# Designing a minibinder against a Streptomycetaceae nucleotide pyrophosphohydrolase

Target sequence: MSLGELKKRAMRIHDLYDELNRRERGRGWMRDEYMLGFMGDVGDLAKLVMAEEGAREVPGGRAALEHELADCLWSVLILAHHYDVDLEEAFHRTMTELDDAISARLAEHGDAKPAGEDVD

Starting binder: SYQEFLQKIWDALDEFTKKLKKIMGIENPDNPNASWHEGKPLTEEEKAEGWRLVAKNFKELQDITAEYLASQ

Predicted structure:
Amino acid sequence: MSLGELKKRAMRIHDLYDELNRRERGRGWMRDEYMLGFMGDVGDLAKLVMAEEGAREVPGGRAALEHELADCLWSVLILAHHYDVDLEEAFHRTMTELDDAISARLAEHGDAKPAGEDVD
Amino acid sequence: SYQEFLQKIWDALDEFTKKLKKIMGIENPDNPNASWHEGKPLTEEEKAEGWRLVAKNFKELQDITAEYLASQ
């Protein structure tokens, strides 16, 4: 499934919640509210990661972690939409930049003098 | 111990998420399918309080971490 198909599904849910808020609460969310909600998503994800590492046992177990990872992805997709970001293109560009930088750094250590030894 | 450290971090995050859910009008803490985007629109004051809770949580996590590292 492509990122574009995931975005379509995410937007469907976004539009349903936006309509509920408009009908029941007078308006939809703005960008800063989506970001504040994402801070909540990250908080919940962190709790579930710590539960997997043994800090607490939580109801729902693995299913709760899967749900929260999906919610985090949803939040990123929606923020990208609200800022008119082509997320797939941005992701590929970012990964290429990192690949180039890290590969160059690794090649220095494999074929050349260590980069850190000349700096005392 | 490291497990006690993780438990303190979990407790701080739990307090943060519960308080932020209350501000956002999310009343199903036990629903595993509940999402943060179920929240209500916020007033300016509610937005400011939400961000204050975020900042407070970061500071609490820093303090818990510093205490753990000092005990090593």

Every structure and effect on binding described here comes from calculation, not experiment.

## The first helix and its neighbors

What does L13F/W36F do to the starting binder?

Prediction: It is expected to enhance affinity. On the first helix, F13 adds target G43 to leucine's contacts with A46 and K47. In the loop, F36 still touches target G37 and G40 but loses tryptophan's hydrogen bonds. Either substitution could be responsible. Both enter the parent sequence, which changes only when a step improves on it.

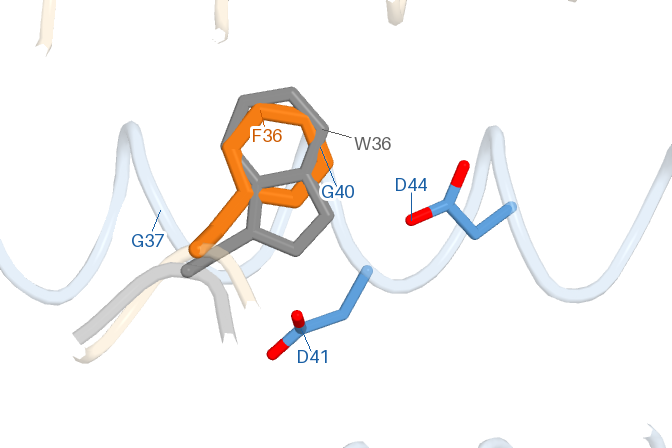
W36F near target G37, G40, D41 and D44, with the old side chain gray, the new orange and the target blue. Only one of the repeated predictions is pictured each time, with dashes for its possible hydrogen bonds; the discussion ignores those that don't recur across predictions.

How does Q3M/G50P fare?

Prediction: The calculation strongly disfavors it. Binder M3 trades a hydrogen bond to the target's E53 backbone for contact with G54 and A55. Binder P50 meets target L36, but proline probably distorts the second helix.

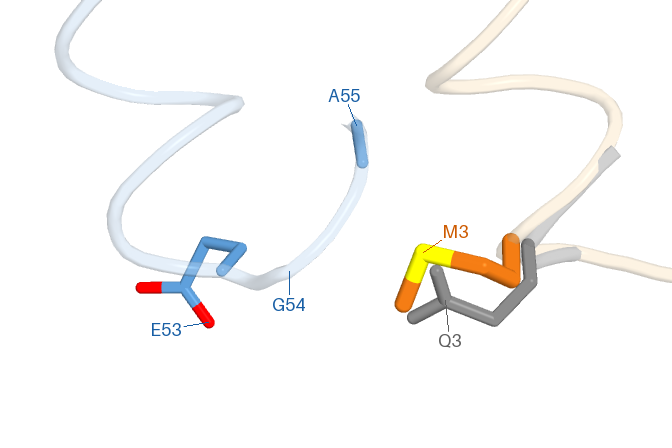
Q3M beside target E53, G54 and A55.

What follows from F13V/D14E?

Prediction: Affinity is expected to fall. The smaller binder V13 loses target A46, and binder E14 moves its salt bridge from target K47 to R56. Both may loosen the helix's hold.

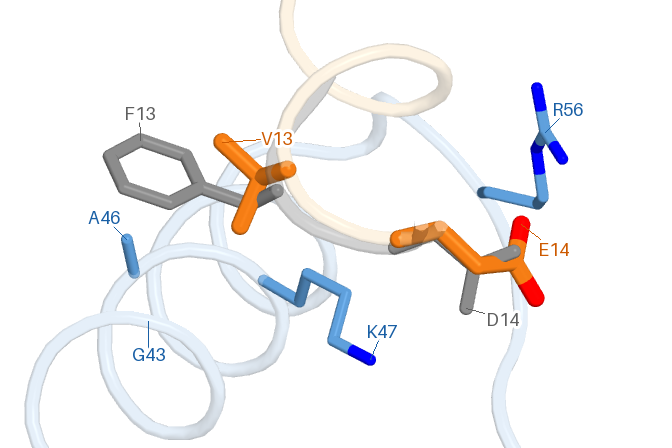
F13V/D14E with target G43, A46, K47 and R56.

## The loop and the N-terminal end

What is the effect of A34G/L42R?

Prediction: It is predicted to be very damaging. Binder position 34 only grazes target D44 either way, while R42 keeps the backbone hydrogen bonds to target R27 and E33 and adds a salt bridge to E33. These contacts leave the result unexplained.

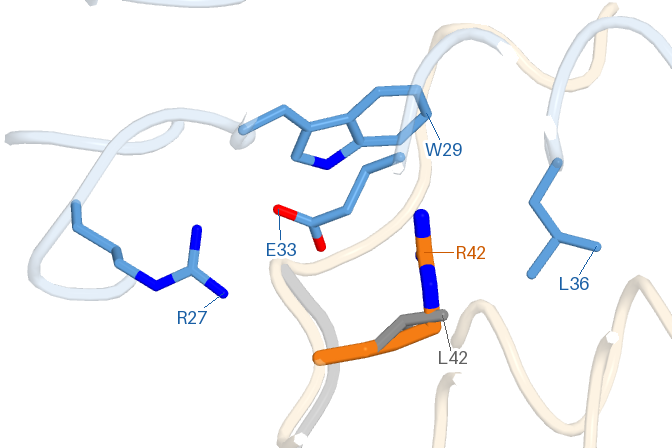
L42R among target R27, W29, E33 and L36.

Does Q3D/K40R make a difference?

Prediction: It is predicted to be tolerated, with about the same affinity, and is not kept. Binder D3 loses the hydrogen bond to target E53, suggesting that bond is dispensable. Binder R40 reproduces lysine's contacts with target R25 and W29.

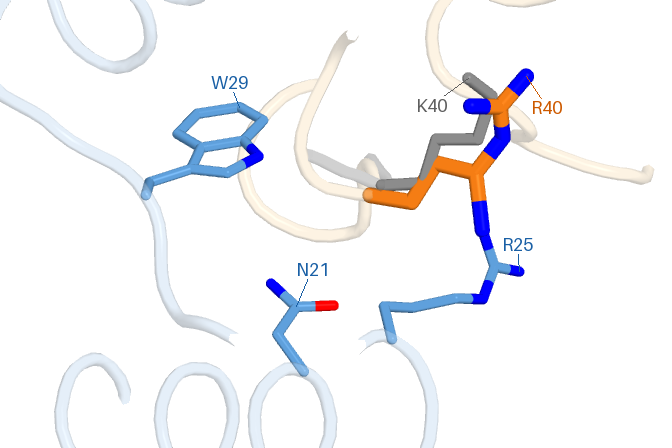
K40R near target N21, R25 and W29.

## The helical faces

What happens with D14W/T17K?

Prediction: This step is predicted to destabilize the complex greatly. The parent's D14 and T17 offer target K47 a salt bridge and a hydrogen bond. Neither replacement can be placed reliably, so crowding and repulsion between lysines are only possible causes.

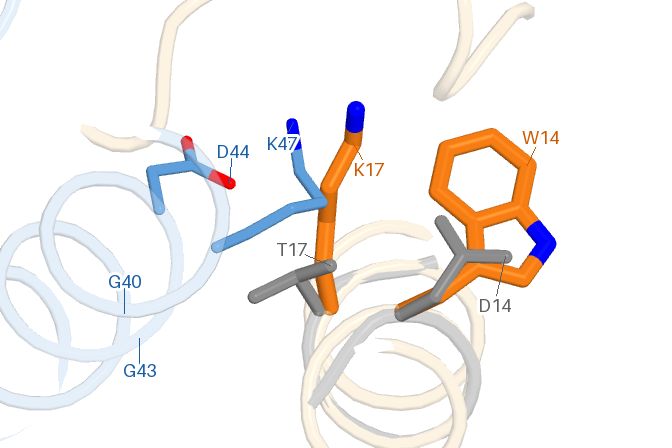
D14W/T17K with target G40, G43, D44 and K47.

How does F13L/W51F compare with the parent sequence?

Prediction: It is disfavored by the calculation. Binder L13 gives up target G43, and F51 retains target L36 without M35 or M39. The smaller side chains probably bury less surface.

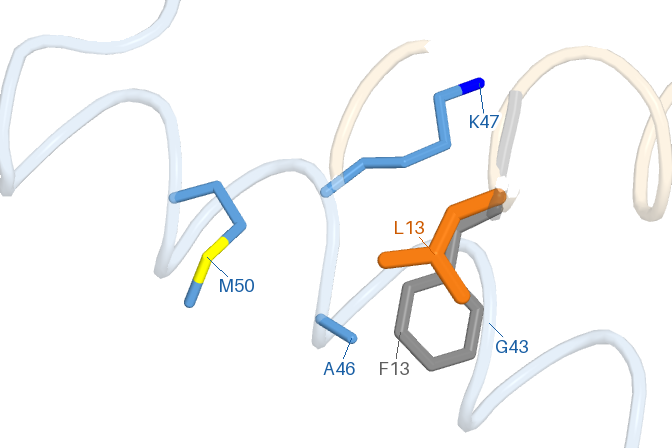
F13L beside target G43, A46, K47 and M50.

What does D11S/F16N do?

Prediction: It is expected to reduce affinity. Binder S11 cannot keep the salt bridge to target R56, and polar N16 abandons the ring's contacts with target M39 and G40.

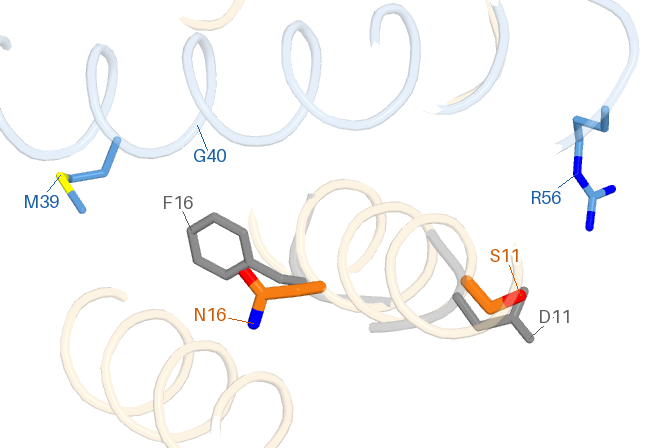
D11S/F16N with target M39, G40 and R56.

What comes of P41I/F58V?

Prediction: The pair is predicted to destabilize the complex. In the loop, I41 keeps proline's contacts and adds target G28, but binder G39 loses its hydrogen bond to target N21. On the second helix, V58 seems too short to reach target M39 as phenylalanine does.

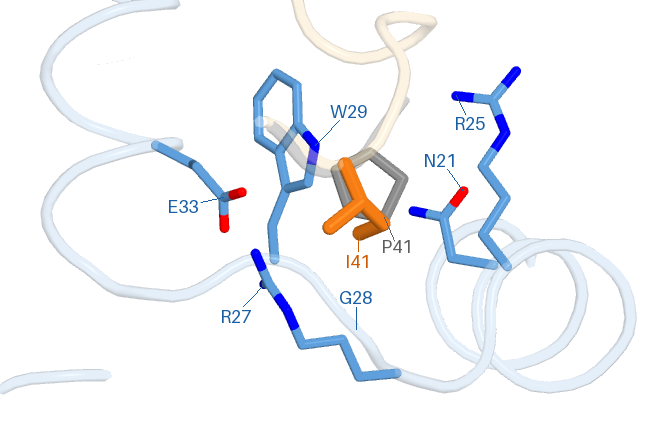
P41I among target N21, R25, R27, G28 and W29.

How does Q7R/W10F fare?

Prediction: It is favored by the calculation and joins the parent sequence. Binder F10 loses tryptophan's hydrogen bond to the target K47 backbone but keeps its packing and adds target A51, perhaps fitting more comfortably. Binder R7 leaves target A55 and brings a like charge near R56, so its contribution is unclear.

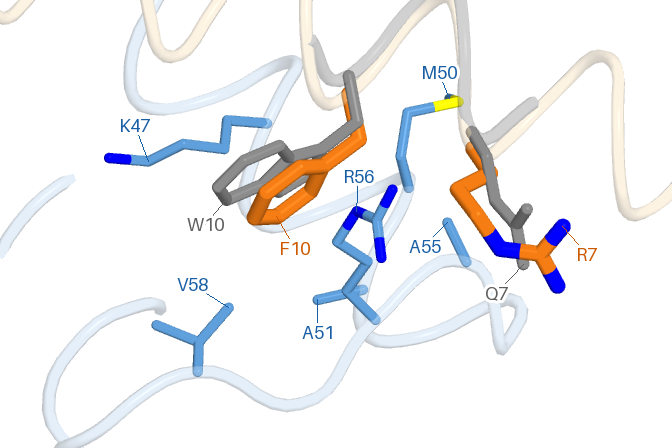
Q7R/W10F with target K47, M50, A51, A55, R56 and V58.

What follows from F13W/W51L?

Prediction: These substitutions are predicted to be damaging. Although larger, binder W13 loses target K47. Binder L51 merely brushes target L36, apparently uncovering the hydrophobic patch that L36 forms with M35 and M39.

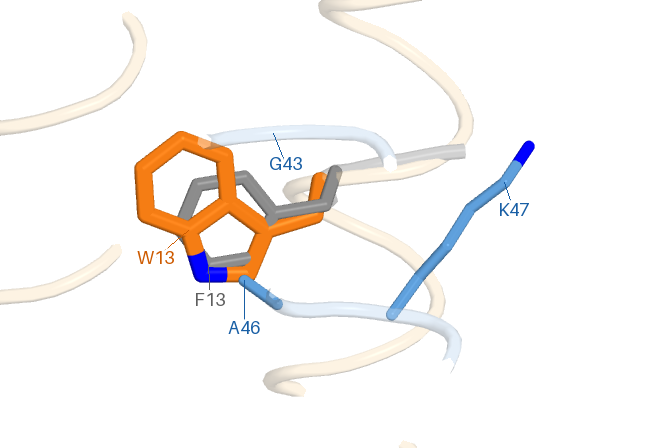
F13W beside target G43, A46 and K47.

What is the effect of F16Q/K21G?

Prediction: A large drop in affinity is expected. Binder Q16 loses nearly all the ring's contact with target M39, G40 and G43. Binder G21 removes the salt bridge to target D44 and may also weaken the helix.

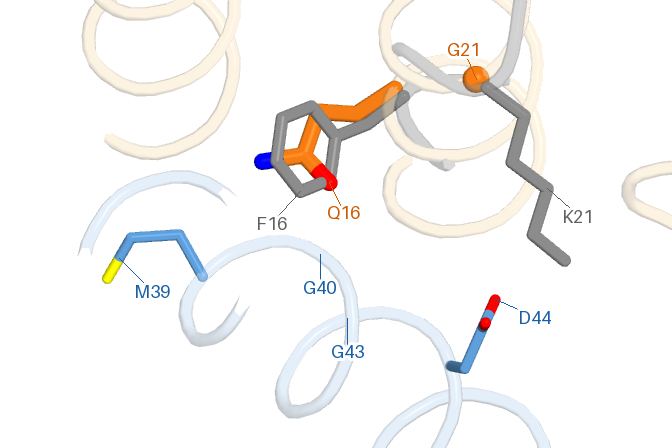
F16Q/K21G with target M39, G40, G43 and D44.

## The loop and its flanking helices

What happens with E38M/K40M?

Prediction: The calculation strongly disfavors this step. Binder M38 extends beyond target Y17 to target L20 and N21, but M40 loses the backbone hydrogen bond to target W29. Binder S35 also loses its bonds to target H67 and D71. Extra packing apparently cannot replace this polar network.

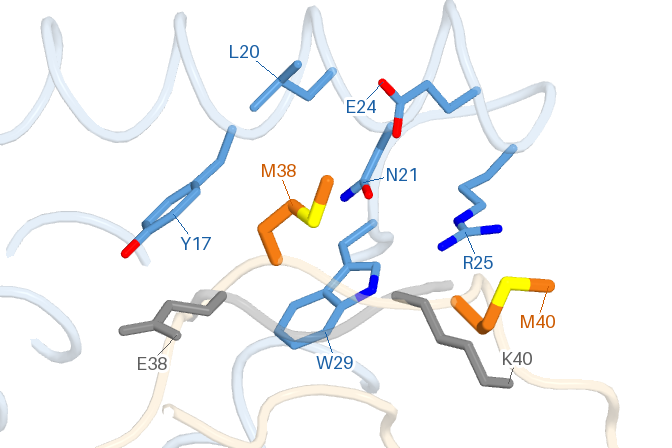
E38M/K40M near target Y17, L20, N21, R25 and W29.

What does F10W/L42D do?

Prediction: It is predicted to destabilize the complex severely. Binder W10 regains its hydrogen bond to target K47 and loses A51. Binder D42 keeps its backbone bonds but sets a negative charge beside target E33. Repulsion may contribute, though the earlier arginine result suggests that losing leucine could itself matter.

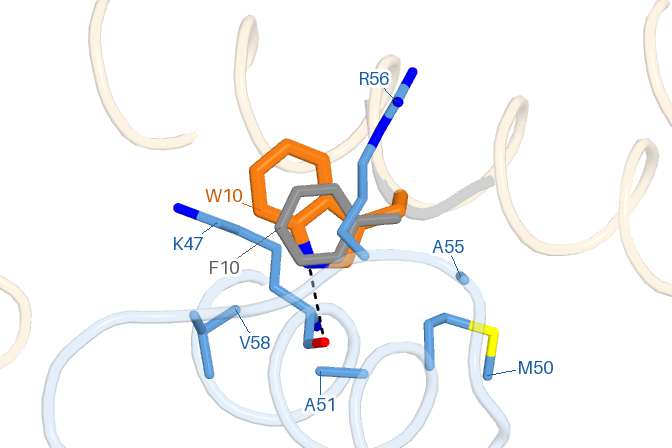
F10W among target K47, M50, A51, R56 and V58.

How does F10W/F13L compare with the parent sequence?

Prediction: It is expected to reduce affinity. Restoring these starting residues costs contacts with target A51 and G43, although hydrogen bonds to target K47 return. Close packing may matter more here than those bonds.

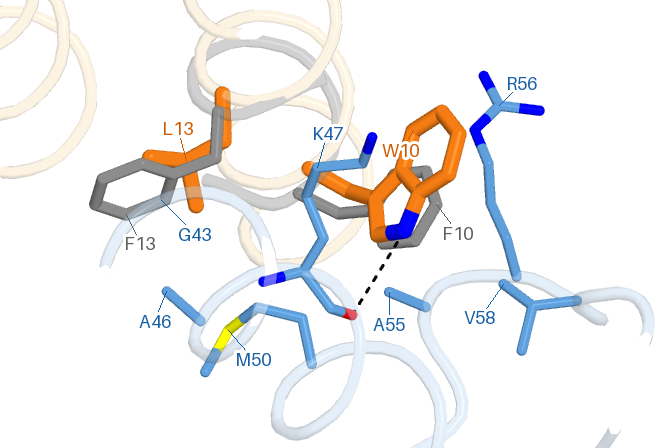
F10W/F13L with target G43, A46, K47, M50, R56 and V58.

What comes of Q3L/P32I?

Prediction: It is predicted to be advantageous, and both substitutions are kept. Where proline only skims the target, binder I32 rests against target D44, L48 and V58, plausibly adding a hydrophobic anchor. Binder L3 swaps the hydrogen bond to target E53 for contact with G54 and may share the credit.

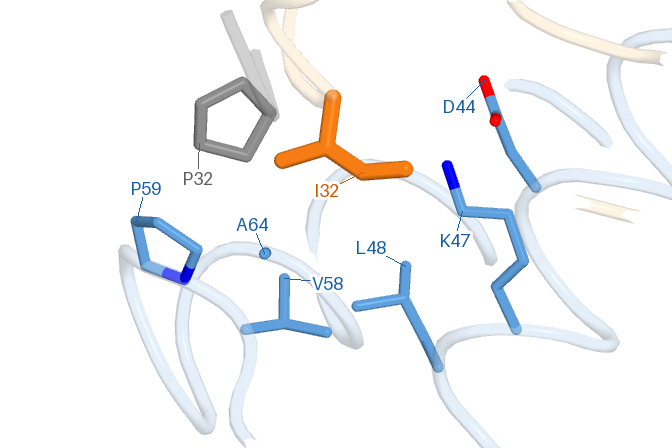
P32I near target D44, L48, V58, P59 and A64.

How does M24K/W51F fare?

Prediction: It is expected to reduce affinity sharply. Binder K24 puts a charge where methionine lies against target W29 and L36, and F51 loses target M35. The loop's backbone bonds from G39 to target N21 and from K40 to target W29 also disappear.

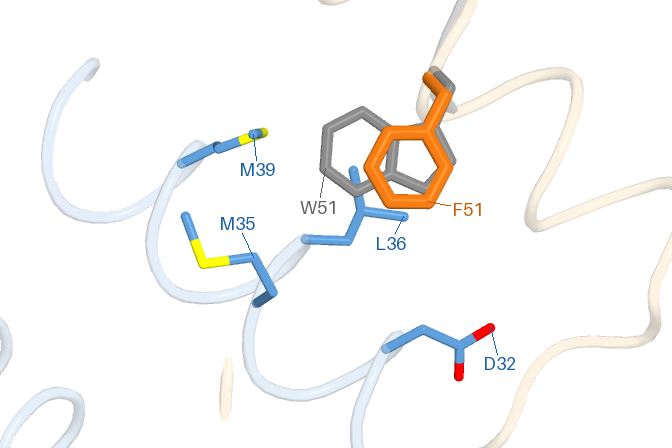
W51F beside target D32, M35, L36 and M39.

What is the effect of L6F/H37L?

Prediction: It is predicted to be highly damaging. Binder F6 keeps target M50 and adds E53, while L37 still touches target Y17 and W74. Binder M24 loses target L36, but the contacts hardly explain so large an effect. Histidine's shape or polarity may matter.

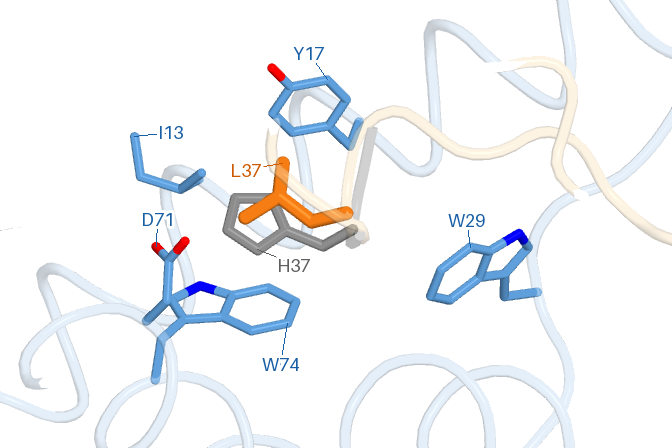
H37L among target Y17, W29, D71 and W74.

## The whole interface

The best design carries Q3L/Q7R/W10F/L13F/P32I/W36F. The calculation strongly favors it over the start and models its interface with confidence.

Final binder: SYLEFLRKIFDAFDEFTKKLKKIMGIENPDNINASFHEGKPLTEEEKAEGWRLVAKNFKELQDITAEYLASQ

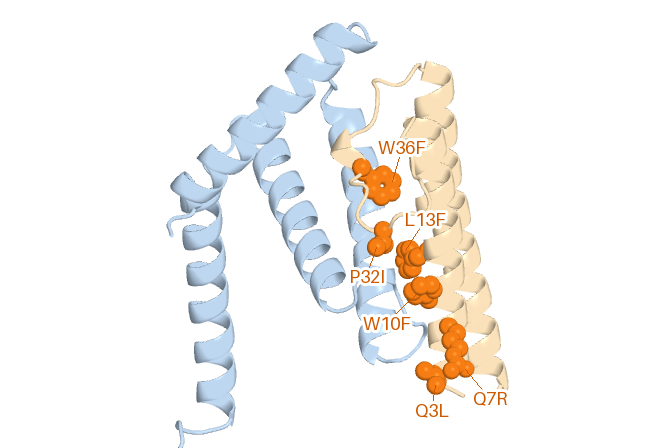
The final complex, with the target pale blue, the binder pale orange and the substituted side chains as orange spheres.

Because substitutions come in pairs, preferences at single positions are inferences. On the binder's first helix, the predictions favor phenylalanine at 10, 13 and 16, covering the target helix from M39 to M50, and methionine at 24. They also favor keeping binder D11, D14 and K21 opposite target R56, K47 and D44, respectively, with a small polar T17. On the second helix, they favor the large aromatics W51 and F58 around target M39.

In the binder's loop, the predictions favor hydrophobic I32, F36 and L42, histidine at 37, and intact backbone hydrogen bonds from positions 38 to 42. They argue against proline or glycine substitutions within the helices, charges at 24 or 42, smaller side chains at 13, 16, 51 or 58, and trading the loop's backbone bonds for extra hydrophobic contact.